User: The target is a ketosteroid isomerase-related protein from Actinomycetes.

Target sequence: MIRTSAATVHTYLTIVGTPGSDEDDLRGVLAPDVVYIEHPSPMSPHGRTHGREEMVAGFLAGKDLLKDQHVEVLQLVVDGDRVAAQSTWTGVVVHDVGALRAGTRLTAHMAGFFTVRDGLVTRHETYDCYEPFPLAPPRAS

Starting minibinder: SALEEAVRAVRLAKRDPKNIEKYAERVVDLAEGFDEEEADELARRIAKSGASNFVLFFIYTLIRQRGLADSAFGRAYDRWMEASR

Folding the sequences together gives this model.
Amino acid sequence: MIRTSAATVHTYLTIVGTPGSDEDDLRGVLAPDVVYIEHPSPMSPHGRTHGREEMVAGFLAGKDLLKDQHVEVLQLVVDGDRVAAQSTWTGVVVHDVGALRAGTRLTAHMAGFFTVRDGLVTRHETYDCYEPFPLAPPRAS
Amino acid sequence: SALEEAVRAVRLAKRDPKNIEKYAERVVDLAEGFDEEEADELARRIAKSGASNFVLFFIYTLIRQRGLADSAFGRAYDRWMEASR
């Protein structure tokens, strides 16, 4: 049985906060030719378009750099193979990442637009609105 | 070469995310003195490396924190990141 478009997107969005999740869980909801489109945001200042392998790399890096990741899906709007999602992501930085200090809590309010085919995400376009977070000044060296 | 050393640091940042700060600082340290051709090639290699947003963000913030936004590397970095949009 192929999962619905809504179930596919819900699973995809929540994998990062699911205890014990791994790259196979993520790959299991991504089409081989998936396109991920990020509009500019504080964590991706230029925006970025990338594919499946870059998405997996980011997921794995996130497991090393963040703890207590959680996604809350607030609303899904479905029209056939098209899904729009309103969700919130949170996570806590565990190691310094640039000007982000360990212990910083990040919150992003996300608007995502998806295409799903055969229970797999083929397109994810996102607008990520971060709550303000402090950035440490440059270290004097 | 300093270019190949910087590219190796990018690869290490990708494979060893816990140490991103060290590797990204090495990249920017090496790139600080690059001419336009070296800077463009390094930025191109970073853009096509498959590096995570964490690596890209760290390099972005270091460039600004060190006042290198208008350097050959700073300009090339922004140009290639925008081209990846």

Where is the site?

Reply: It spans the target's stretch from I37 to H50, the helix carrying A61 and L65, and loops around V97 and P138. All structures and binding effects here are computed, not measured.

User: How is binding affected by D78Y in the binder?

Reply: Very negatively, in the prediction. D78, on helix 5, hydrogen bonds to target H46. With tyrosine, no reliable bound arrangement emerges, so a clash from the larger ring is only a guess.

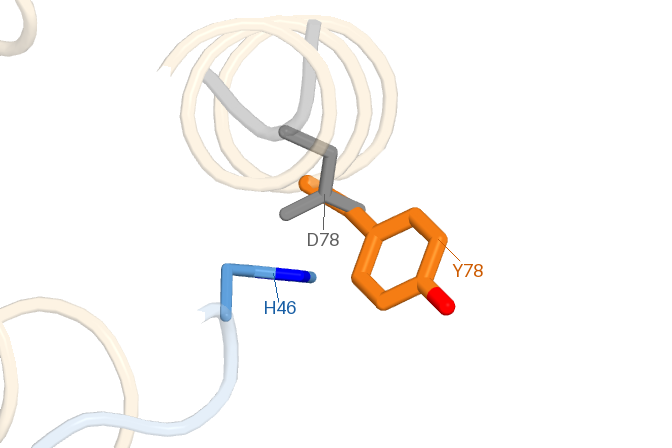
D78Y beside H46, with the old side chain gray, the new one orange and target residues blue. Dashes in these pictures mark polar contacts in a single prediction; the discussion ignores those that don't recur across predictions.

User: True or false: M81I would cost the binder some binding.

Reply: True, predicted binding drops. Both side chains rest against target H46 from helix 5, and binder D78 and R85 even add contacts there. Branched isoleucine may fit less comfortably than flexible methionine.

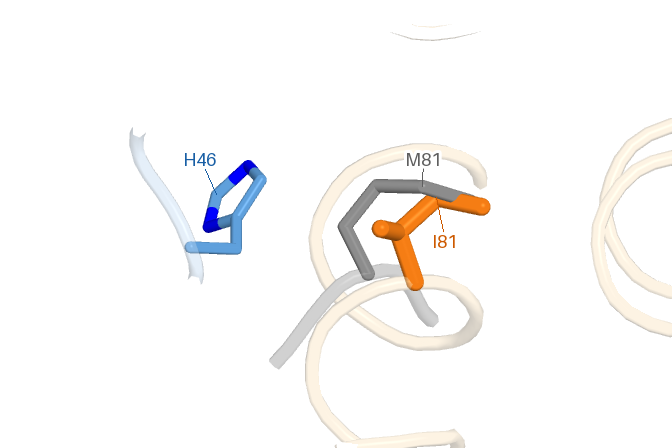
M81I beside target H46.

User: Would E82S disrupt binding?

Reply: Yes, modelled binding weakens. Glutamate and serine alike only graze target H46, so the contacts don't explain it. Serine's lower helix propensity might matter.

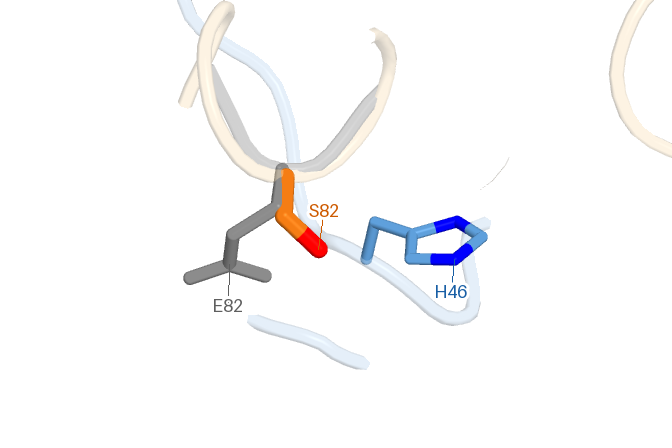
E82S near target H46.

User: Can you tell me whether S52Q+D78S damages the interface?

Reply: Yes, binding is predicted to suffer. Glutamine reaches from a binder loop to target A57 and A61, but serine gives up D78's hydrogen bond to target H46. That loss is a plausible cause, though the two effects can't be separated.

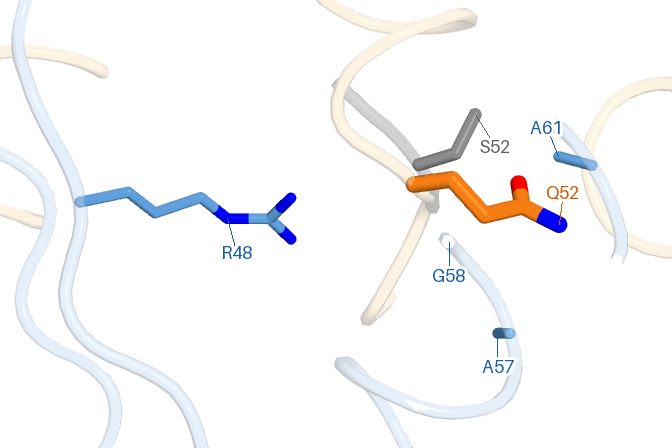
S52Q with target R48, A57, G58 and A61.

User: Does F54W reduce affinity?

Reply: No, predicted affinity seems steady. F54, on helix 4, nestles against target A61, G62, L65 and L66. Tryptophan keeps these and adds target M43 without clear benefit, so the starting design stays.

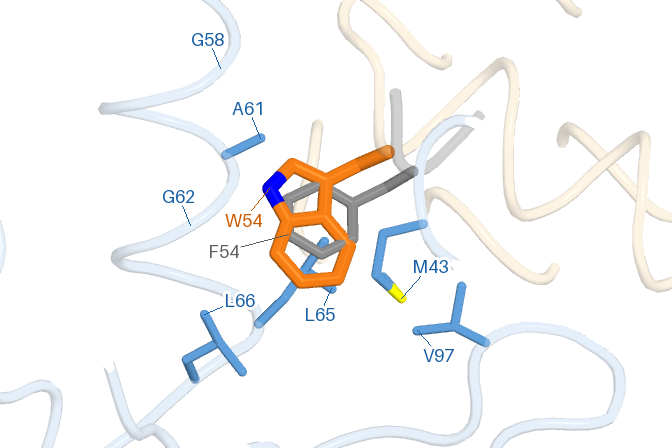
F54W among target M43, A61, G62, L65 and L66.

User: What does F54Q do to binding?

Reply: It hurts badly in the prediction, leaving no trustworthy complex. Given that tryptophan is tolerated, this greasy target patch probably needs a large hydrophobic partner, which polar glutamine cannot supply.

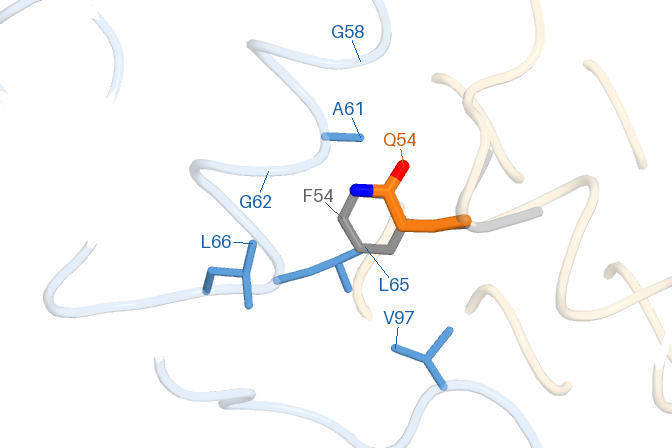
F54Q with target A61, G62, L65 and L66.

User: True or false: F58E would cost some binding.

Reply: False, predicted binding improves, making this the best design so far. On helix 4, phenylalanine lies against target V97 and G98, while glutamate keeps only V97. However, binder I20, E21 and F54 now reach target V97, G98 and L100 respectively. Removing the ring may let the binder settle closer to this loop.

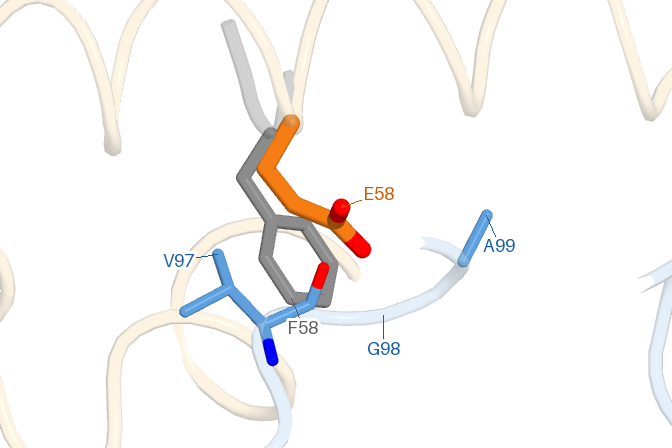
F58E beside target V97, G98 and A99.

User: Would adding L56R disrupt binding?

Reply: No, modelled binding looks undisturbed, and the change isn't kept. Like leucine, arginine lies against target R48. Its long side chain may preserve enough packing to offset the neighbouring positive charges.

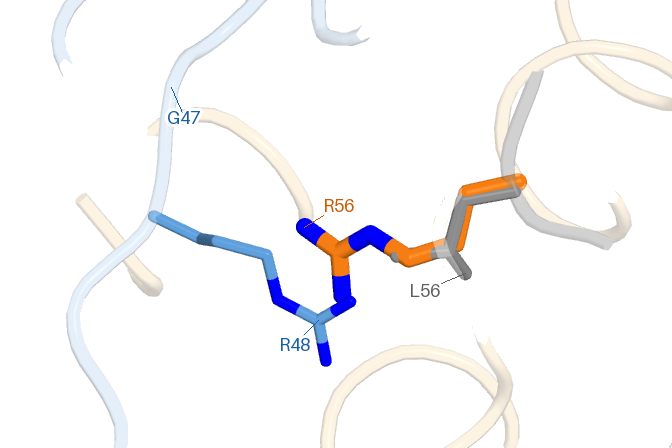
L56R beside target G47 and R48.

User: Does P17A+N53D damage the interface?

Reply: Yes, predicted binding suffers greatly. Alanine keeps proline's loop contacts with target D64 and L65. N53, on helix 4, hydrogen bonds to both target E38 and R48, whereas aspartate forms a salt bridge with R48 but brings negative charge beside E38. That repulsion may be responsible, although P17A could contribute.

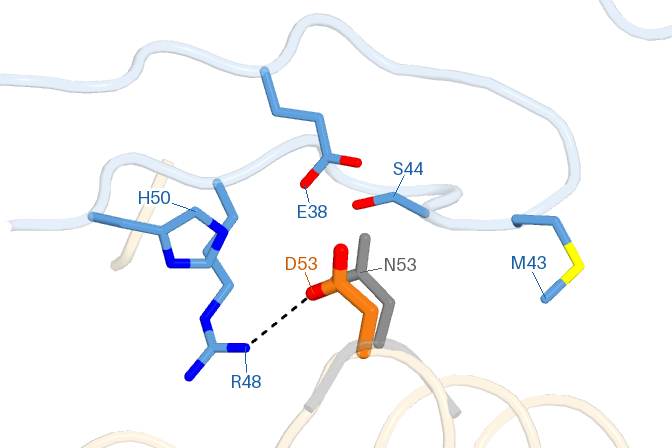
N53D with target E38, M43, S44 and R48.

User: Does F57Y reduce affinity?

Reply: Yes, computed affinity falls sharply. F57, on helix 4, sits against target M43, P45 and L135. Tyrosine loses L135, and binder F54 loses target L100. The added hydroxyl probably fits poorly in these nonpolar surroundings.

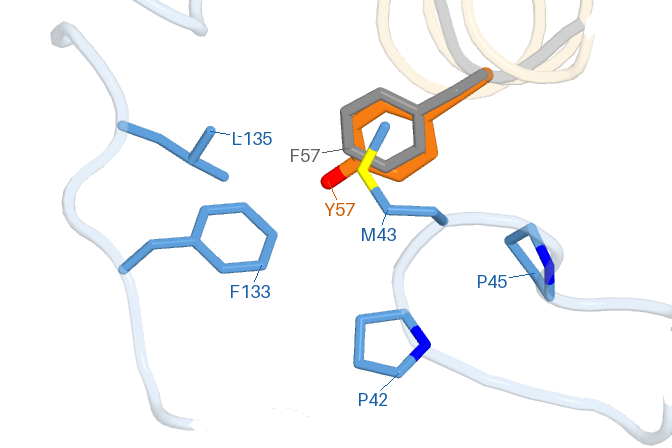
F57Y among target P42, M43, P45, F133 and L135.

User: How is binding affected by N53Q?

Reply: The predicted loss is large. Glutamine offers the same amide but makes neither hydrogen bond to target E38 and R48. One extra carbon apparently puts that group out of position.

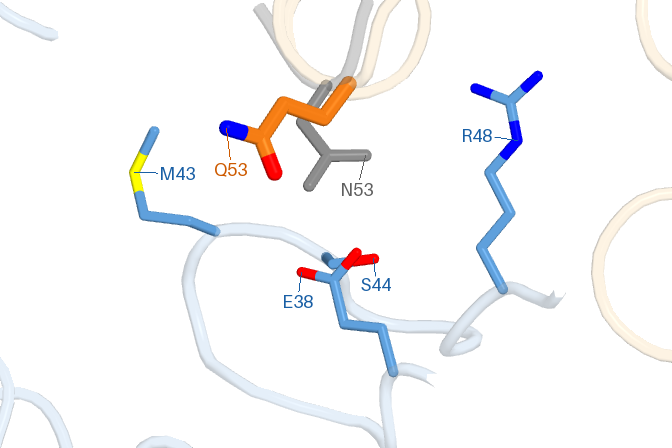
N53Q with target E38, M43, S44 and R48.

User: True or false: N53S would cost some binding.

Reply: True, predicted binding drops, though less than with glutamine. Serine only brushes target E38, M43 and R48, again without the hydrogen bonds. Asparagine seems to offer the length and neutral polarity this spot needs.

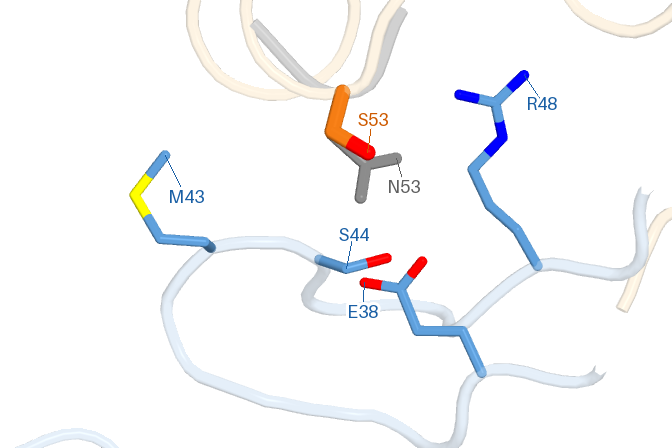
N53S with target E38, M43, S44 and R48.

User: Would E25R+L56Y disrupt binding?

Reply: No, it enhances modelled binding, and both changes join F58E in the best design so far. On helix 2, E25 has no lasting target contact, and arginine merely skims target R139 and S141. Tyrosine takes over leucine's place against target R48, where a flat ring could suit the arginine. Binder F57 also reaches target F133, and binder Y77 meets target H46. Neither change can be credited alone.

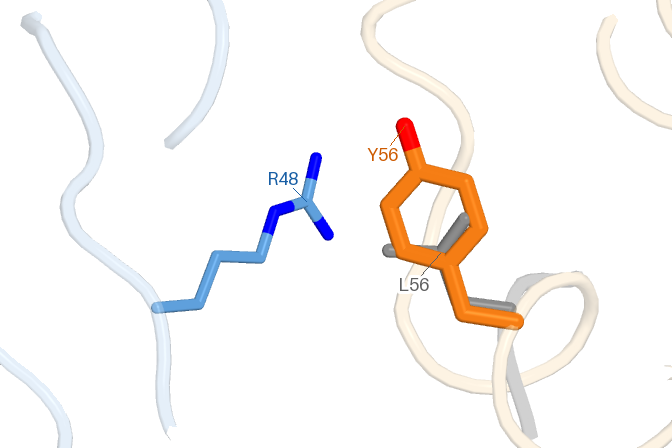
L56Y beside target R48.

User: Can you tell me whether P17L damages the interface?

Reply: No, binding is expected to hold. Proline touches target L65, and leucine extends to target A61 and D64 as well. The broader contact brings no clear advantage, so proline stays.

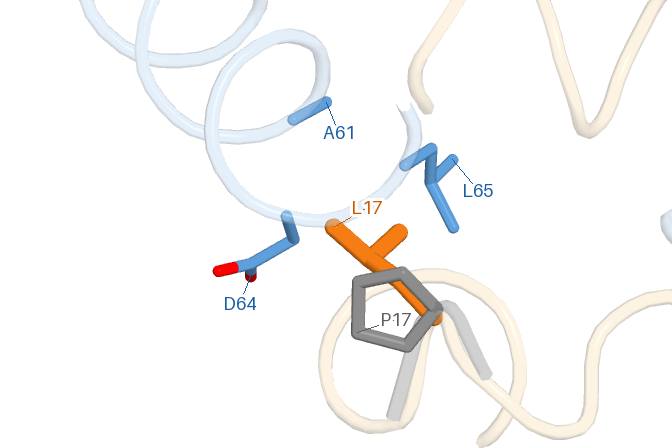
P17L with target A61, D64 and L65.

User: Does F54W+L62A reduce affinity?

Reply: Yes, predicted affinity plunges. Tryptophan gains target A61 but loses L100, alanine drops leucine's faint touch on target P138, and binder A51 and N53 lose hydrogen bonds to target R48. F54W alone is neutral in the starting design, so L62A may undermine helix 4, but tryptophan could also fit this altered interface less well.

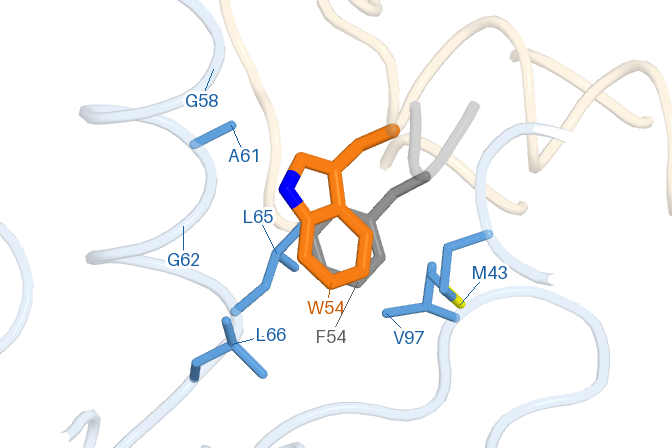
F54W among target M43, A61, L65, L66 and V97.

User: How is binding affected by R85Y?

Reply: Positively, in the prediction, giving a new best design so far. Arginine at the binder's C-terminus touches target P40 and G47. Tyrosine keeps both, adds target H39, H46 and R48, and hydrogen bonds to H39, suggesting that a ring with a polar tip suits this loop. Target R48 also swaps hydrogen-bond partners, from binder A51 and N53 to Y56 and the A47 backbone.

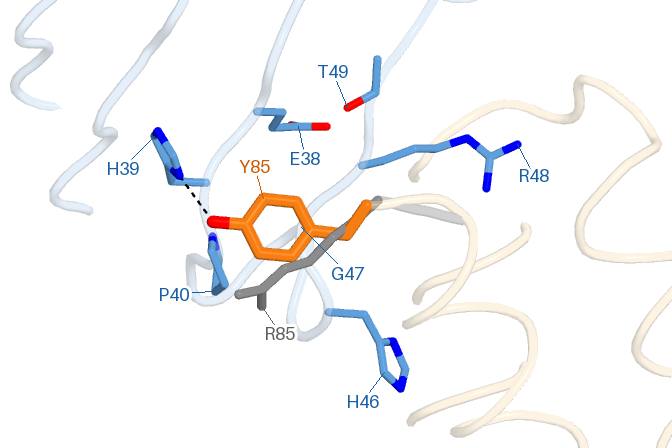
R85Y with target H39, P40, H46, G47 and R48.

User: True or false: F57N+E58M would cost some binding.

Reply: True, predicted binding declines. Asparagine keeps target P45 but loses phenylalanine's contacts with M43, L100 and L135. Methionine lies against target V97 and G98 but gives up the hydrogen bond E58 now makes to the target's A99 backbone. Either loss could matter.

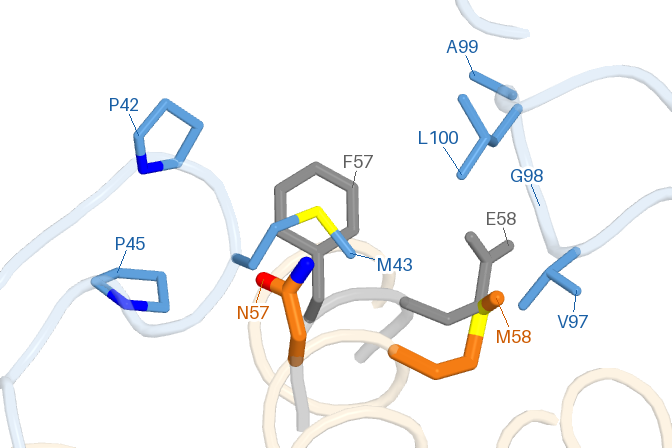
F57N+E58M with target M43, P45, V97, G98, A99 and L100.

User: Would S52R+Q65H disrupt binding?

Reply: Yes, severely in the model. Arginine leans on target A61, which serine hardly reaches. Histidine on helix 4 stays against target P138 but lacks glutamine's hydrogen bond to the target's A136 backbone. That missing bond or the bulky arginine could be the cause.

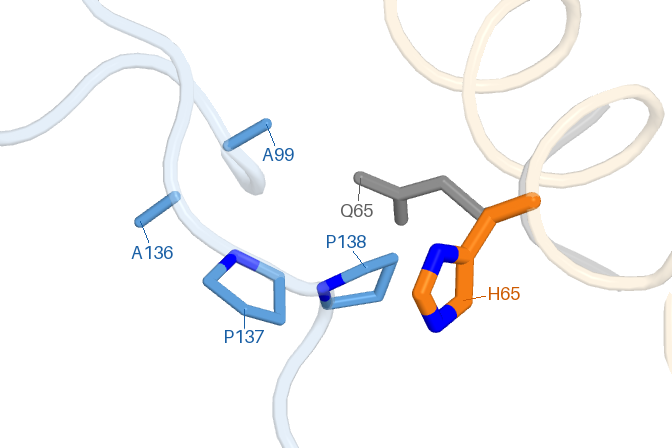
Q65H with target A99, A136, P137 and P138.

User: Which design comes out best overall?

Reply: The one carrying E25R+L56Y+F58E+R85Y. Its interface is confidently modelled, and its predicted binding is far better than the starting design's.

Final sequence: SALEEAVRAVRLAKRDPKNIEKYARRVVDLAEGFDEEEADELARRIAKSGASNFVYFEIYTLIRQRGLADSAFGRAYDRWMEASY

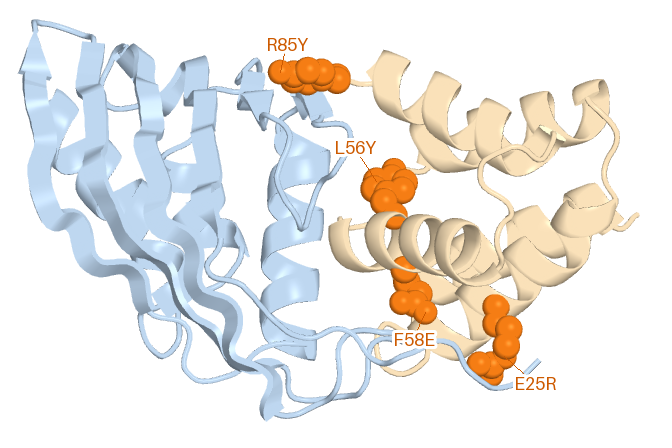
The final complex, with the target pale blue, the binder pale orange and changed side chains as orange spheres.

User: What does this target want from a binder?

Reply: The predictions favor a hydrophobic centre on helix 4, with F54 against target M43, L65, L66, V97 and L100, and F57 against target M43, P45 and L135. Around it, they favor asparagine at binder 53 bonding to target E38, glutamate at 58 by the target's G98 and A99, and tyrosine at 85 along the target's H39 loop. D78 and M81 suit target H46, and E82 is worth keeping. The support for Y56, R25, L62 and Q65 comes only from paired changes.

They argue against glutamine at binder 54, tyrosine at 57 or 78, and a longer, shorter or probably acidic residue at 53. Extra contact alone, as with F54W or P17L, brings no clear predicted gain.